Student: How does a small helical binder get a hold on a surface where acidic side chains lie among aromatic rings and small nonpolar patches? The target is a phage protein from Gemmataceae, possibly just one domain of it.

Target sequence: MRPRYLHQEFDRCLLSLDGHDYPTEYRWLRAHGFKGLTPWHCLDDASVAAGWRREFAAEAGGGSIPVRDILPFAYAQHTDDVAGFVVSGGTVTPQVCVAHLTWSGKPEEPGWPSCVLFPGVWDWFRAACAESQEWCSPEELTDLTDNIMD

Starting minibinder: STPAERHAALREAYRELMEYTDAHGKKFRKQATTKKSRRLLREFFDKLHNFTEAVFRHIDSTEEKDVNEIEEALLEALEALDAFLDQMAKEAA

Predicted complex (target, then binder):
């Protein structure tokens, strides 16, 4: 065993919600220190994640998206997107839904809320890496590290 | 007004602020070129994050204390936004 890979705060990560365990591949990412990747933030407050879940279910019930329930694990504030594992028939599946919720748009329009599906968290992570590459710059890194000279 | 009415109004304020931020946030990041404007923009996004969490932490609550938490977080985010926008106006002058 190589403790050097284990994230020091892993025991504080949100790894279950509402009686469901998050999939092994997500637990793997968190164990290795994945906390987020601009613009994505992992969700670690169970009350917040549960709130997202309930709000998603309410929005999905009124809209045309193909997913009715998710177990949320990340949020992208700049775009008001939530990522979650699809829950189907009371079972958490490995599939990931990224939803752009109606709070940043017009909820009555066709195709809102919108949803992008990934076969698993690794597919989502690859997309998140490509997105984060567009954010990467010296200025953004300075902002992230709070290394701004006065 | 009742706590339930206040909560509904705060939910609407959340929708409006997120729509505003989605429409303008990337532009703001490109325009904030000074140390001070970048710091103020970061403070706005930090407060916006706190507001977002308060909204979802208490999404179903009509308890006055919980509604007050959401409202306080909104006011802090709006104050930070105002400070950022004021600084941007000064820099454009």
């Amino acid at each position: 065993m190589r403790p050097r890979y284990l994230h020091q705060e892993f025991d504080r990560c949100l790894l279950s919600l509402d009686g469901h365990d998050y999939p092994t591949e997500y637990r793997w990412l968190r164990a290795h220190g994945f906390k987020g990747l601009t613009p994505w933030h992992c969700l670690d407050d169970a009350s917040v994640a549960a709130g997202w879940r309930r709000e998603f279910a309410a929005e999905a019930g009124g809209g045309s998206i193909p997913v009715r329930d998710i177990l949320p694990f990340a949020y992208a504030q700049h775009t008001d997107d939530v990522a979650g594992f699809v829950v189907s028939g009371g079972t958490v599946t490995p599939q990931v839904c990224v939803a752009h919720l109606t709070w940043s748009g017009k909820p009555e329009e066709p195709g809102w809320p919108s949803c992008v599906l990934f076969p698993g968290v690794w597919d989502w992570f690859r997309a998140a890496c490509a997105e984060s590459q567009e954010w990467c710059s010296p200025e953004e890194l300075t902002d992230l590290t709070d290394n701004i000279m006065d | 007004s009742t706590p339930a009415e206040r909560h509904a109004a705060l939910r609407e304020a959340y929708r409006e602020l997120m729509e505003y931020t989605d429409a303008h946030g990337k532009k703001f990041r490109k325009q904030a070129t000074t140390k001070k404007s970048r710091r103020l923009l970061r403070e706005f996004f930090d407060k916006l994050h706190n507001f977002t969490e308060a909204v979802f932490r208490h999404i179903d609550s009509t308890e006055e204390k919980d509604v007050n938490e959401i409202e306080e977080a909104l006011l802090e985010a709006l104050e930070a936004l105002d400070a950022f926008l004021d600084q941007m106006a000064k820099e454009a002058a």

Tutor: Burying a charge costs it its water, so the binder has to balance covering nonpolar surface against supplying polar partners. All structures and outcomes here are computed predictions, with no binding measurements behind them. Each candidate is compared with the template, the best design so far.

Student: If binder phenylalanine 56 is changed to isoleucine, does the grip on the target loosen?

Tutor: Yes, it is predicted to loosen. Like the ring, Ile56 touches the target's Val48, Gly51, Trp52, Glu55 and Trp103, but the binder shifts. Despite some new contacts, its Arg11 loses a salt bridge to target Glu55, and its Tyr14 a hydrogen bond to target Asp80. The smaller, branched side chain may fit this spot less well.

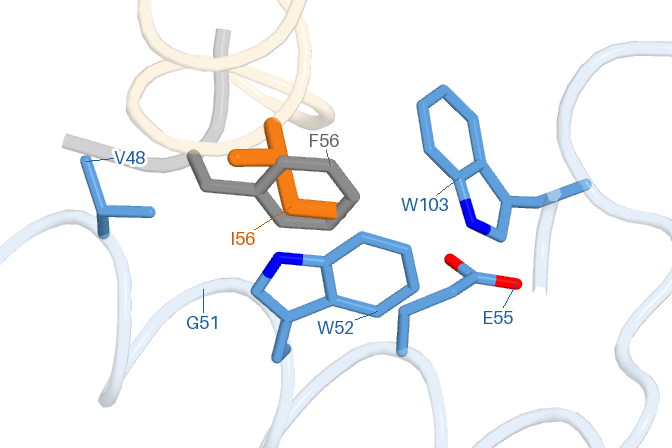
Phenylalanine 56 to isoleucine near target Val48, Trp52 and Trp103, with the old side chain gray, the new one orange and target residues blue. Each close-up shows one of several predicted models, with close polar atoms joined by dashes; the text counts only contacts that most of the models share.

Student: Does binding get better or worse with arginine 29 to lysine and phenylalanine 45 to serine?

Tutor: Worse, the prediction says. Lys29, in the first helix, keeps the salt bridge to target Glu140 but loses arginine's contact with target Trp135. Ser45, in the second, gives up the ring's contact with target His78. Either loss could be responsible.

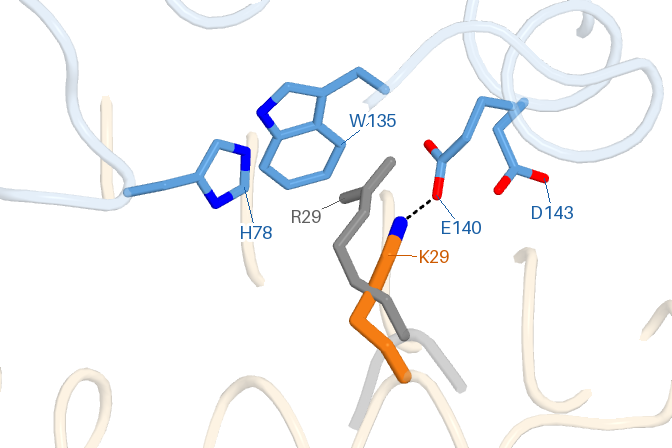
Arginine 29 to lysine, with target Trp135 and Glu140.

Student: Is the binder weaker than the template after arginine 57 to glutamate?

Tutor: Yes, it is expected to be weaker. Arg57, late in the second helix, pairs with target Asp45 and leans on target Val48. Glutamate loses both contacts and brings a negative charge near that aspartate, probably turning attraction into repulsion.

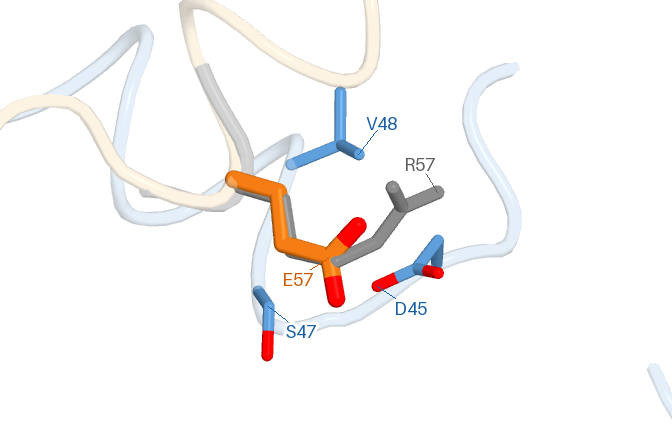
Arginine 57 to glutamate, beside target Asp45 and Val48.

Student: After phenylalanine 56 to tyrosine with arginine 57 to asparagine, does binding go down?

Tutor: Yes, predicted binding goes down. Tyr56 stays against the target's Gly51, Trp52 and Glu55 but leaves its Val48 and Trp103. Asn57 touches target Val48 but has no charge to offer Asp45. The lost salt bridge is a plausible cause, though this pair cannot separate the replacements.

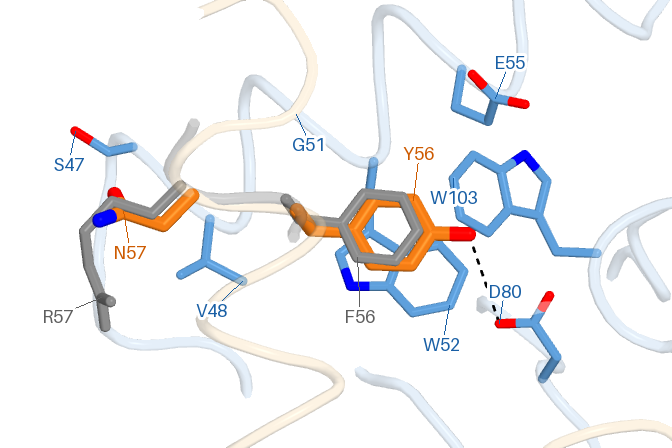
Phenylalanine 56 to tyrosine and arginine 57 to asparagine, with target Val48, Trp52 and Glu55.

Student: Would arginine 42 to glutamine plus aspartate 60 to threonine cost any grip?

Tutor: No, the modelled grip stays about the same. Binder Arg42 loses its salt bridge to target Asp146, and binder Asp60 its bridge to target Arg54, which threonine still touches. Perhaps water competes well enough for these charges that pairing them adds little.

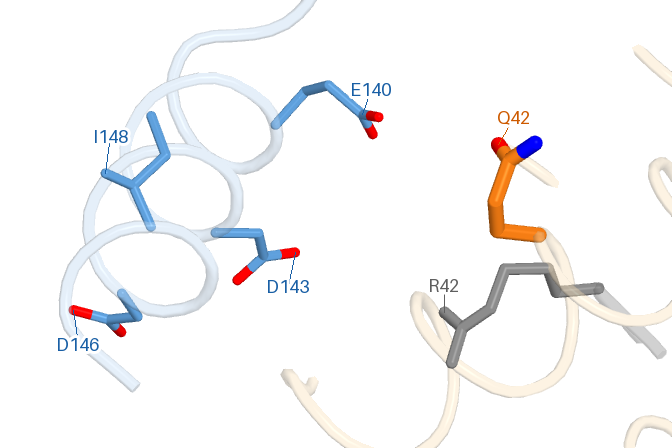
Arginine 42 to glutamine, near target Glu140 and Asp146.

Student: Which way does binding move with arginine 57 to tryptophan and isoleucine 59 to threonine?

Tutor: Toward much weaker binding, by the prediction. Tryptophan cannot form the salt bridge to target Asp45, and threonine makes the loop residue over target Gly51 more polar. The model cannot place this candidate reliably, so its new contacts are unknown.

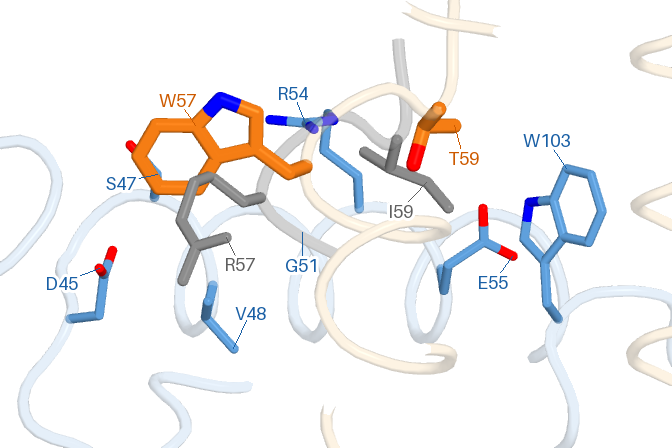
Arginine 57 to tryptophan and isoleucine 59 to threonine, with target Asp45, Val48 and Gly51.

Student: Does arginine 38 to glycine make a poorer binder than the template?

Tutor: No, it is predicted to bind about as well. Glycine gives up a salt bridge to target Asp143 and only grazes target Glu139. Meanwhile, binder Lys26 reaches target Trp135, and binder Lys30 hydrogen-bonds to the backbone of target Cys136, which may compensate.

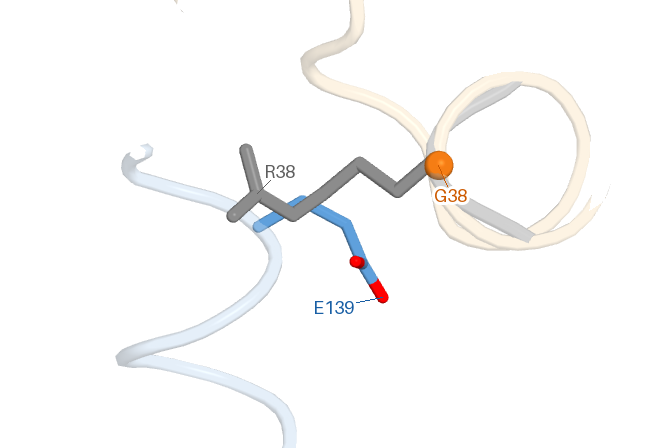
Arginine 38 to glycine near target Glu139, with the old binder laid onto the new pose.

Student: Does binding fall after arginine 11 to threonine?

Tutor: Yes, it falls in the model. Arg11 reaches from the first helix to a salt bridge with target Glu55, while threonine makes no lasting contact. Length and positive charge seem useful here.

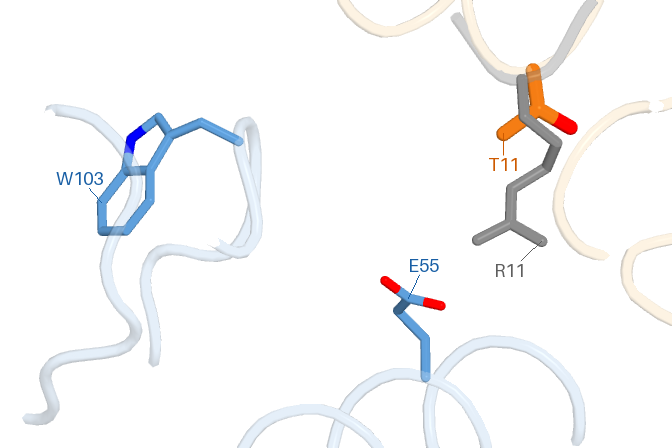
Arginine 11 to threonine, with target Glu55 and Trp103.

Student: With arginine 57 to lysine and isoleucine 59 to valine, would the hold loosen?

Tutor: Yes, a looser hold is expected. Lysine keeps the charge but misses target Asp45, only brushing the target's Ser47 and Val48. Val59 still covers target Gly51 and adds Glu55. Arginine's reach may matter, although valine could share the blame.

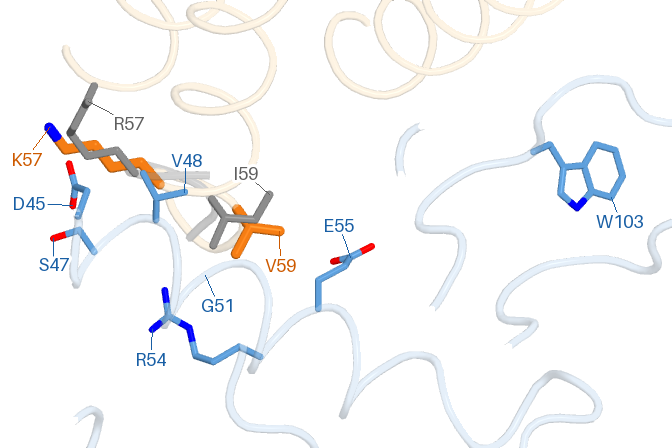
Arginine 57 to lysine and isoleucine 59 to valine, with target Asp45, Val48 and Gly51.

Student: Is binding better or worse with leucine 48 to alanine and threonine 52 to glutamate?

Tutor: Most likely far worse. In the template's second helix, Leu48 rests against target Gln77, while Thr52 hydrogen-bonds to it and touches target Tyr75. Shrinking one and charging the other could spoil that fit, but no dependable arrangement emerges to show how.

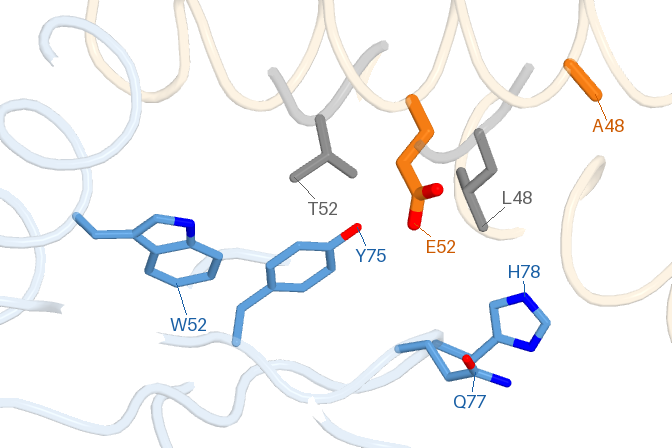
Leucine 48 to alanine and threonine 52 to glutamate, with target Tyr75 and Gln77.

Student: Is the binder any weaker after histidine 49 to phenylalanine and isoleucine 59 to glutamate?

Tutor: Yes, far weaker by prediction. Phe49 gains contact with target Tyr75, where histidine only skims Gln77, and Glu59 trades target Gly51 for a salt bridge with Arg54. But the binder shifts, parting its Tyr14 from a hydrogen bond to target Asp80 and its Arg29 from a salt bridge to target Glu140. The local gains apparently cannot offset that disruption.

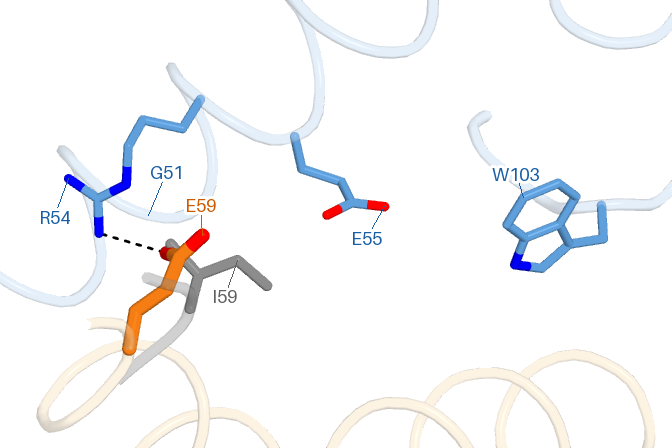
Isoleucine 59 to glutamate, with target Gly51 and Arg54.

Student: Does binding drop with isoleucine 59 to leucine?

Tutor: No, computed binding stays roughly level, so the template keeps isoleucine. Leucine covers target Gly51 and also touches Arg54 and Glu55. A similar nonpolar side chain seems to do the same job.

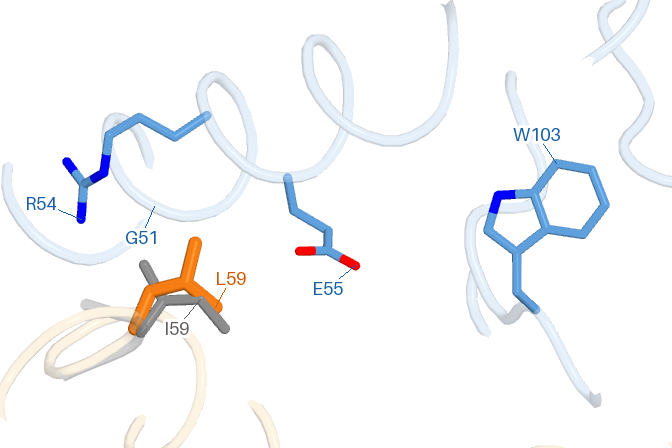
Isoleucine 59 to leucine, with target Gly51, Arg54 and Glu55.

Student: Would the binder lose grip with glutamate 53 to histidine?

Tutor: No, the predicted grip hardly changes. Both side chains lie against target Val48, suggesting that this contact does not need a negative charge.

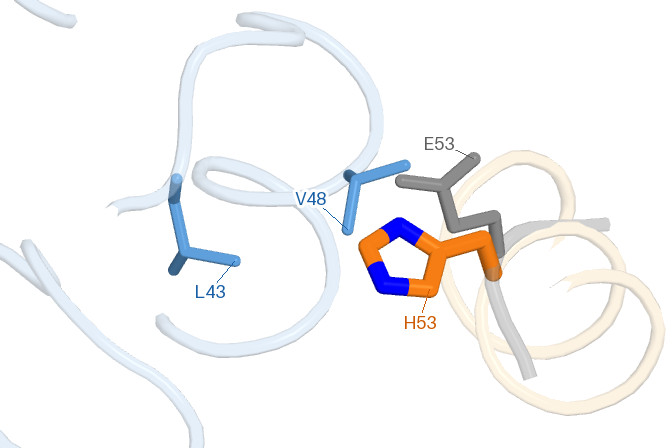
Glutamate 53 to histidine, near target Leu43 and Val48.

Student: Does methionine 18 to leucine help or hurt binding?

Tutor: It is expected to hurt. From the first helix, Met18 touches the target's Gln77 and Asp80, whereas leucine keeps only Asp80. Binder Leu48 also loses Gln77. Methionine's flexible, unbranched chain may follow this surface better. The template is still the starting design.

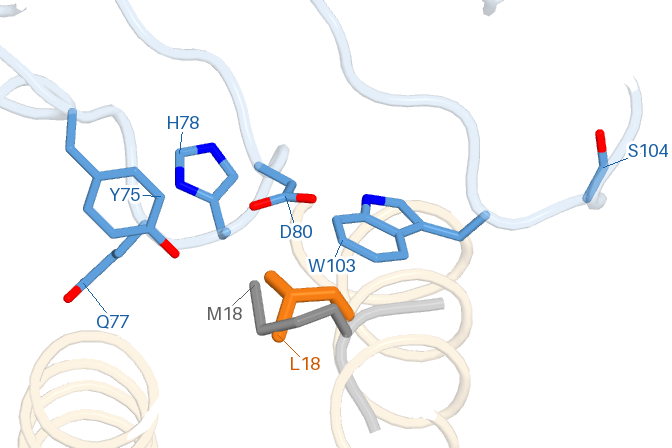
Methionine 18 to leucine, with target Gln77 and Asp80.

Student: Is it a weaker binder after aspartate 22 to glutamate and phenylalanine 56 to arginine?

Tutor: No, it is predicted to bind better, and both replacements enter the template. Where aspartate makes only glancing contacts, Glu22 in the first helix lies against target Thr79 and forms a backbone-to-backbone hydrogen bond with target His78. Arg56 loses target Trp103 but keeps the ring's other neighbors and forms salt bridges with target Glu55 and Asp80. Either replacement, or both, could supply the gain.

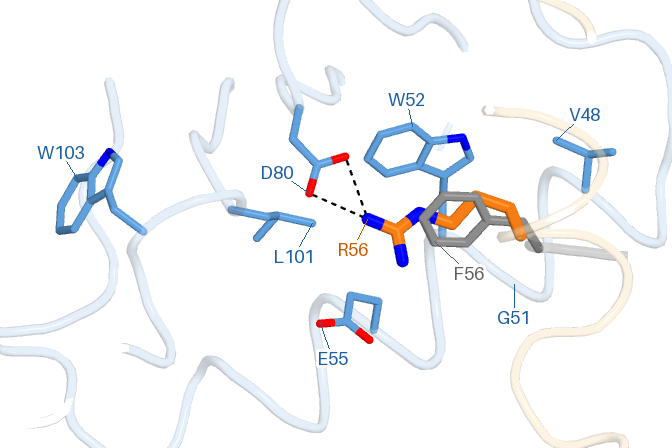
Phenylalanine 56 to arginine, with target Trp52, Glu55 and Asp80.

Student: Does binding decline after glutamate 22 to proline with threonine 52 to serine?

Tutor: Yes, the model has it declining steeply. Pro22 loses the target's His78 and Thr79, and Ser52 loses its Tyr75. Proline lacks a backbone amide hydrogen and can distort a helix, while serine lacks threonine's methyl group, so both are suspects.

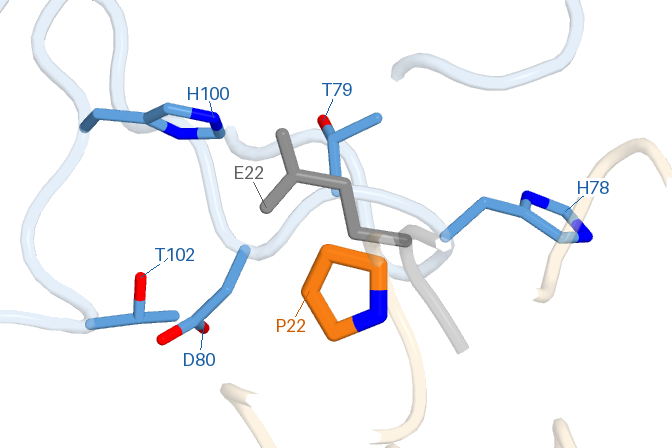
Glutamate 22 to proline, with target His78 and Thr79.

Student: If arginine 56 goes to tyrosine, does the grip slacken?

Tutor: No, it is predicted to tighten, and tyrosine joins the template. The salt bridges go, as do contacts with target Val48 and Gly51, but the ring lies against target Trp52 and Glu55 and the side chain hydrogen-bonds to target Asp80. An aromatic body with a polar tip seems to suit this mixed pocket. The earlier tyrosine candidate lacks that hydrogen bond and carries Asp22 and Asn57, so context appears to matter.

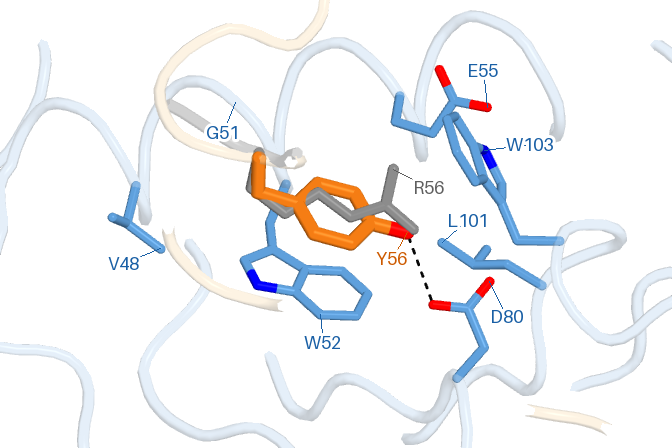
Arginine 56 to tyrosine, with target Trp52, Glu55 and Asp80.

Student: Is binding better or worse with tyrosine 56 to serine?

Tutor: Much worse, most likely, and the model finds no trustworthy placement. Serine keeps a hydroxyl but presumably is too short to cover target Trp52 or reach target Asp80.

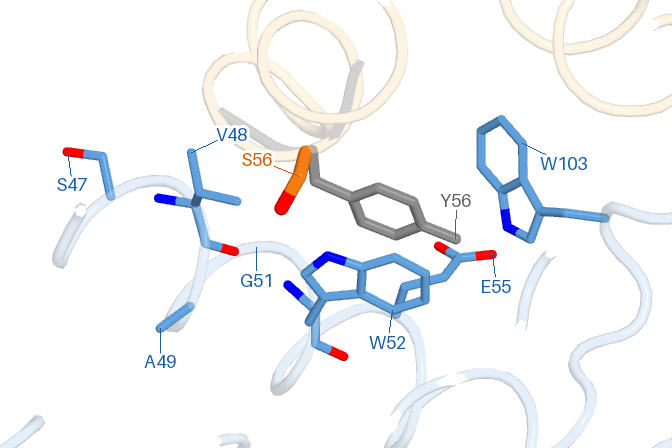
Tyrosine 56 to serine near target Trp52 and Glu55, with the candidate laid onto the earlier design's pose.

Student: Which design comes out best overall?

Tutor: The one carrying aspartate 22 to glutamate and phenylalanine 56 to tyrosine. It is predicted to bind far better than the start, with a confidently modelled interface.

Final sequence: STPAERHAALREAYRELMEYTEAHGKKFRKQATTKKSRRLLREFFDKLHNFTEAVYRHIDSTEEKDVNEIEEALLEALEALDAFLDQMAKEAA

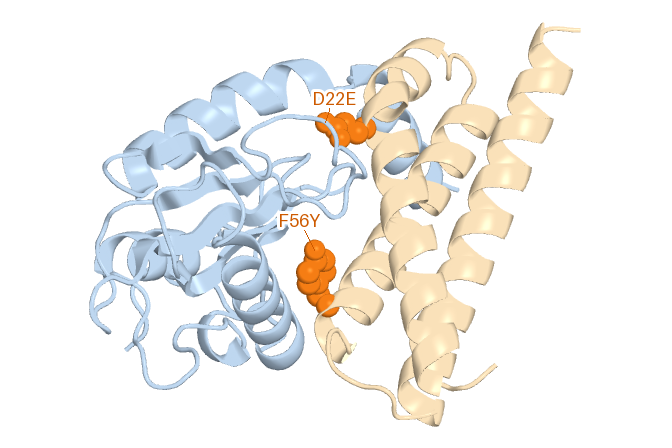
The whole final complex, with the target pale blue, the binder pale orange and side chains that differ from the start as orange spheres.

Student: So what does this target want from a binder?

Tutor: The predictions favor a large side chain with a polar tip at binder position 56, best of all tyrosine, spanning target Trp52 and Asp80. They favor arginines at binder positions 11 and 57, facing target Glu55 and Asp45, and methionine at 18, beside the target loop around Thr79. Evidence from paired replacements, which is less certain, supports binder Glu22 at that loop, Thr52 against target Tyr75, and Arg29 and Phe45 near target Trp135. Binder position 59 accepts isoleucine or leucine over target Gly51, while 38, 42, 53 and 60 tolerate the changes tried.

The predictions argue against small or branched side chains at binder position 56, an acid at 57 and a short neutral residue at 11. Proline at 22, serine or glutamate at 52 and polar residues at 59 also merit caution, though each appears only in a pair. An extra salt bridge is no guarantee of tighter predicted binding, especially when the rest of the interface shifts.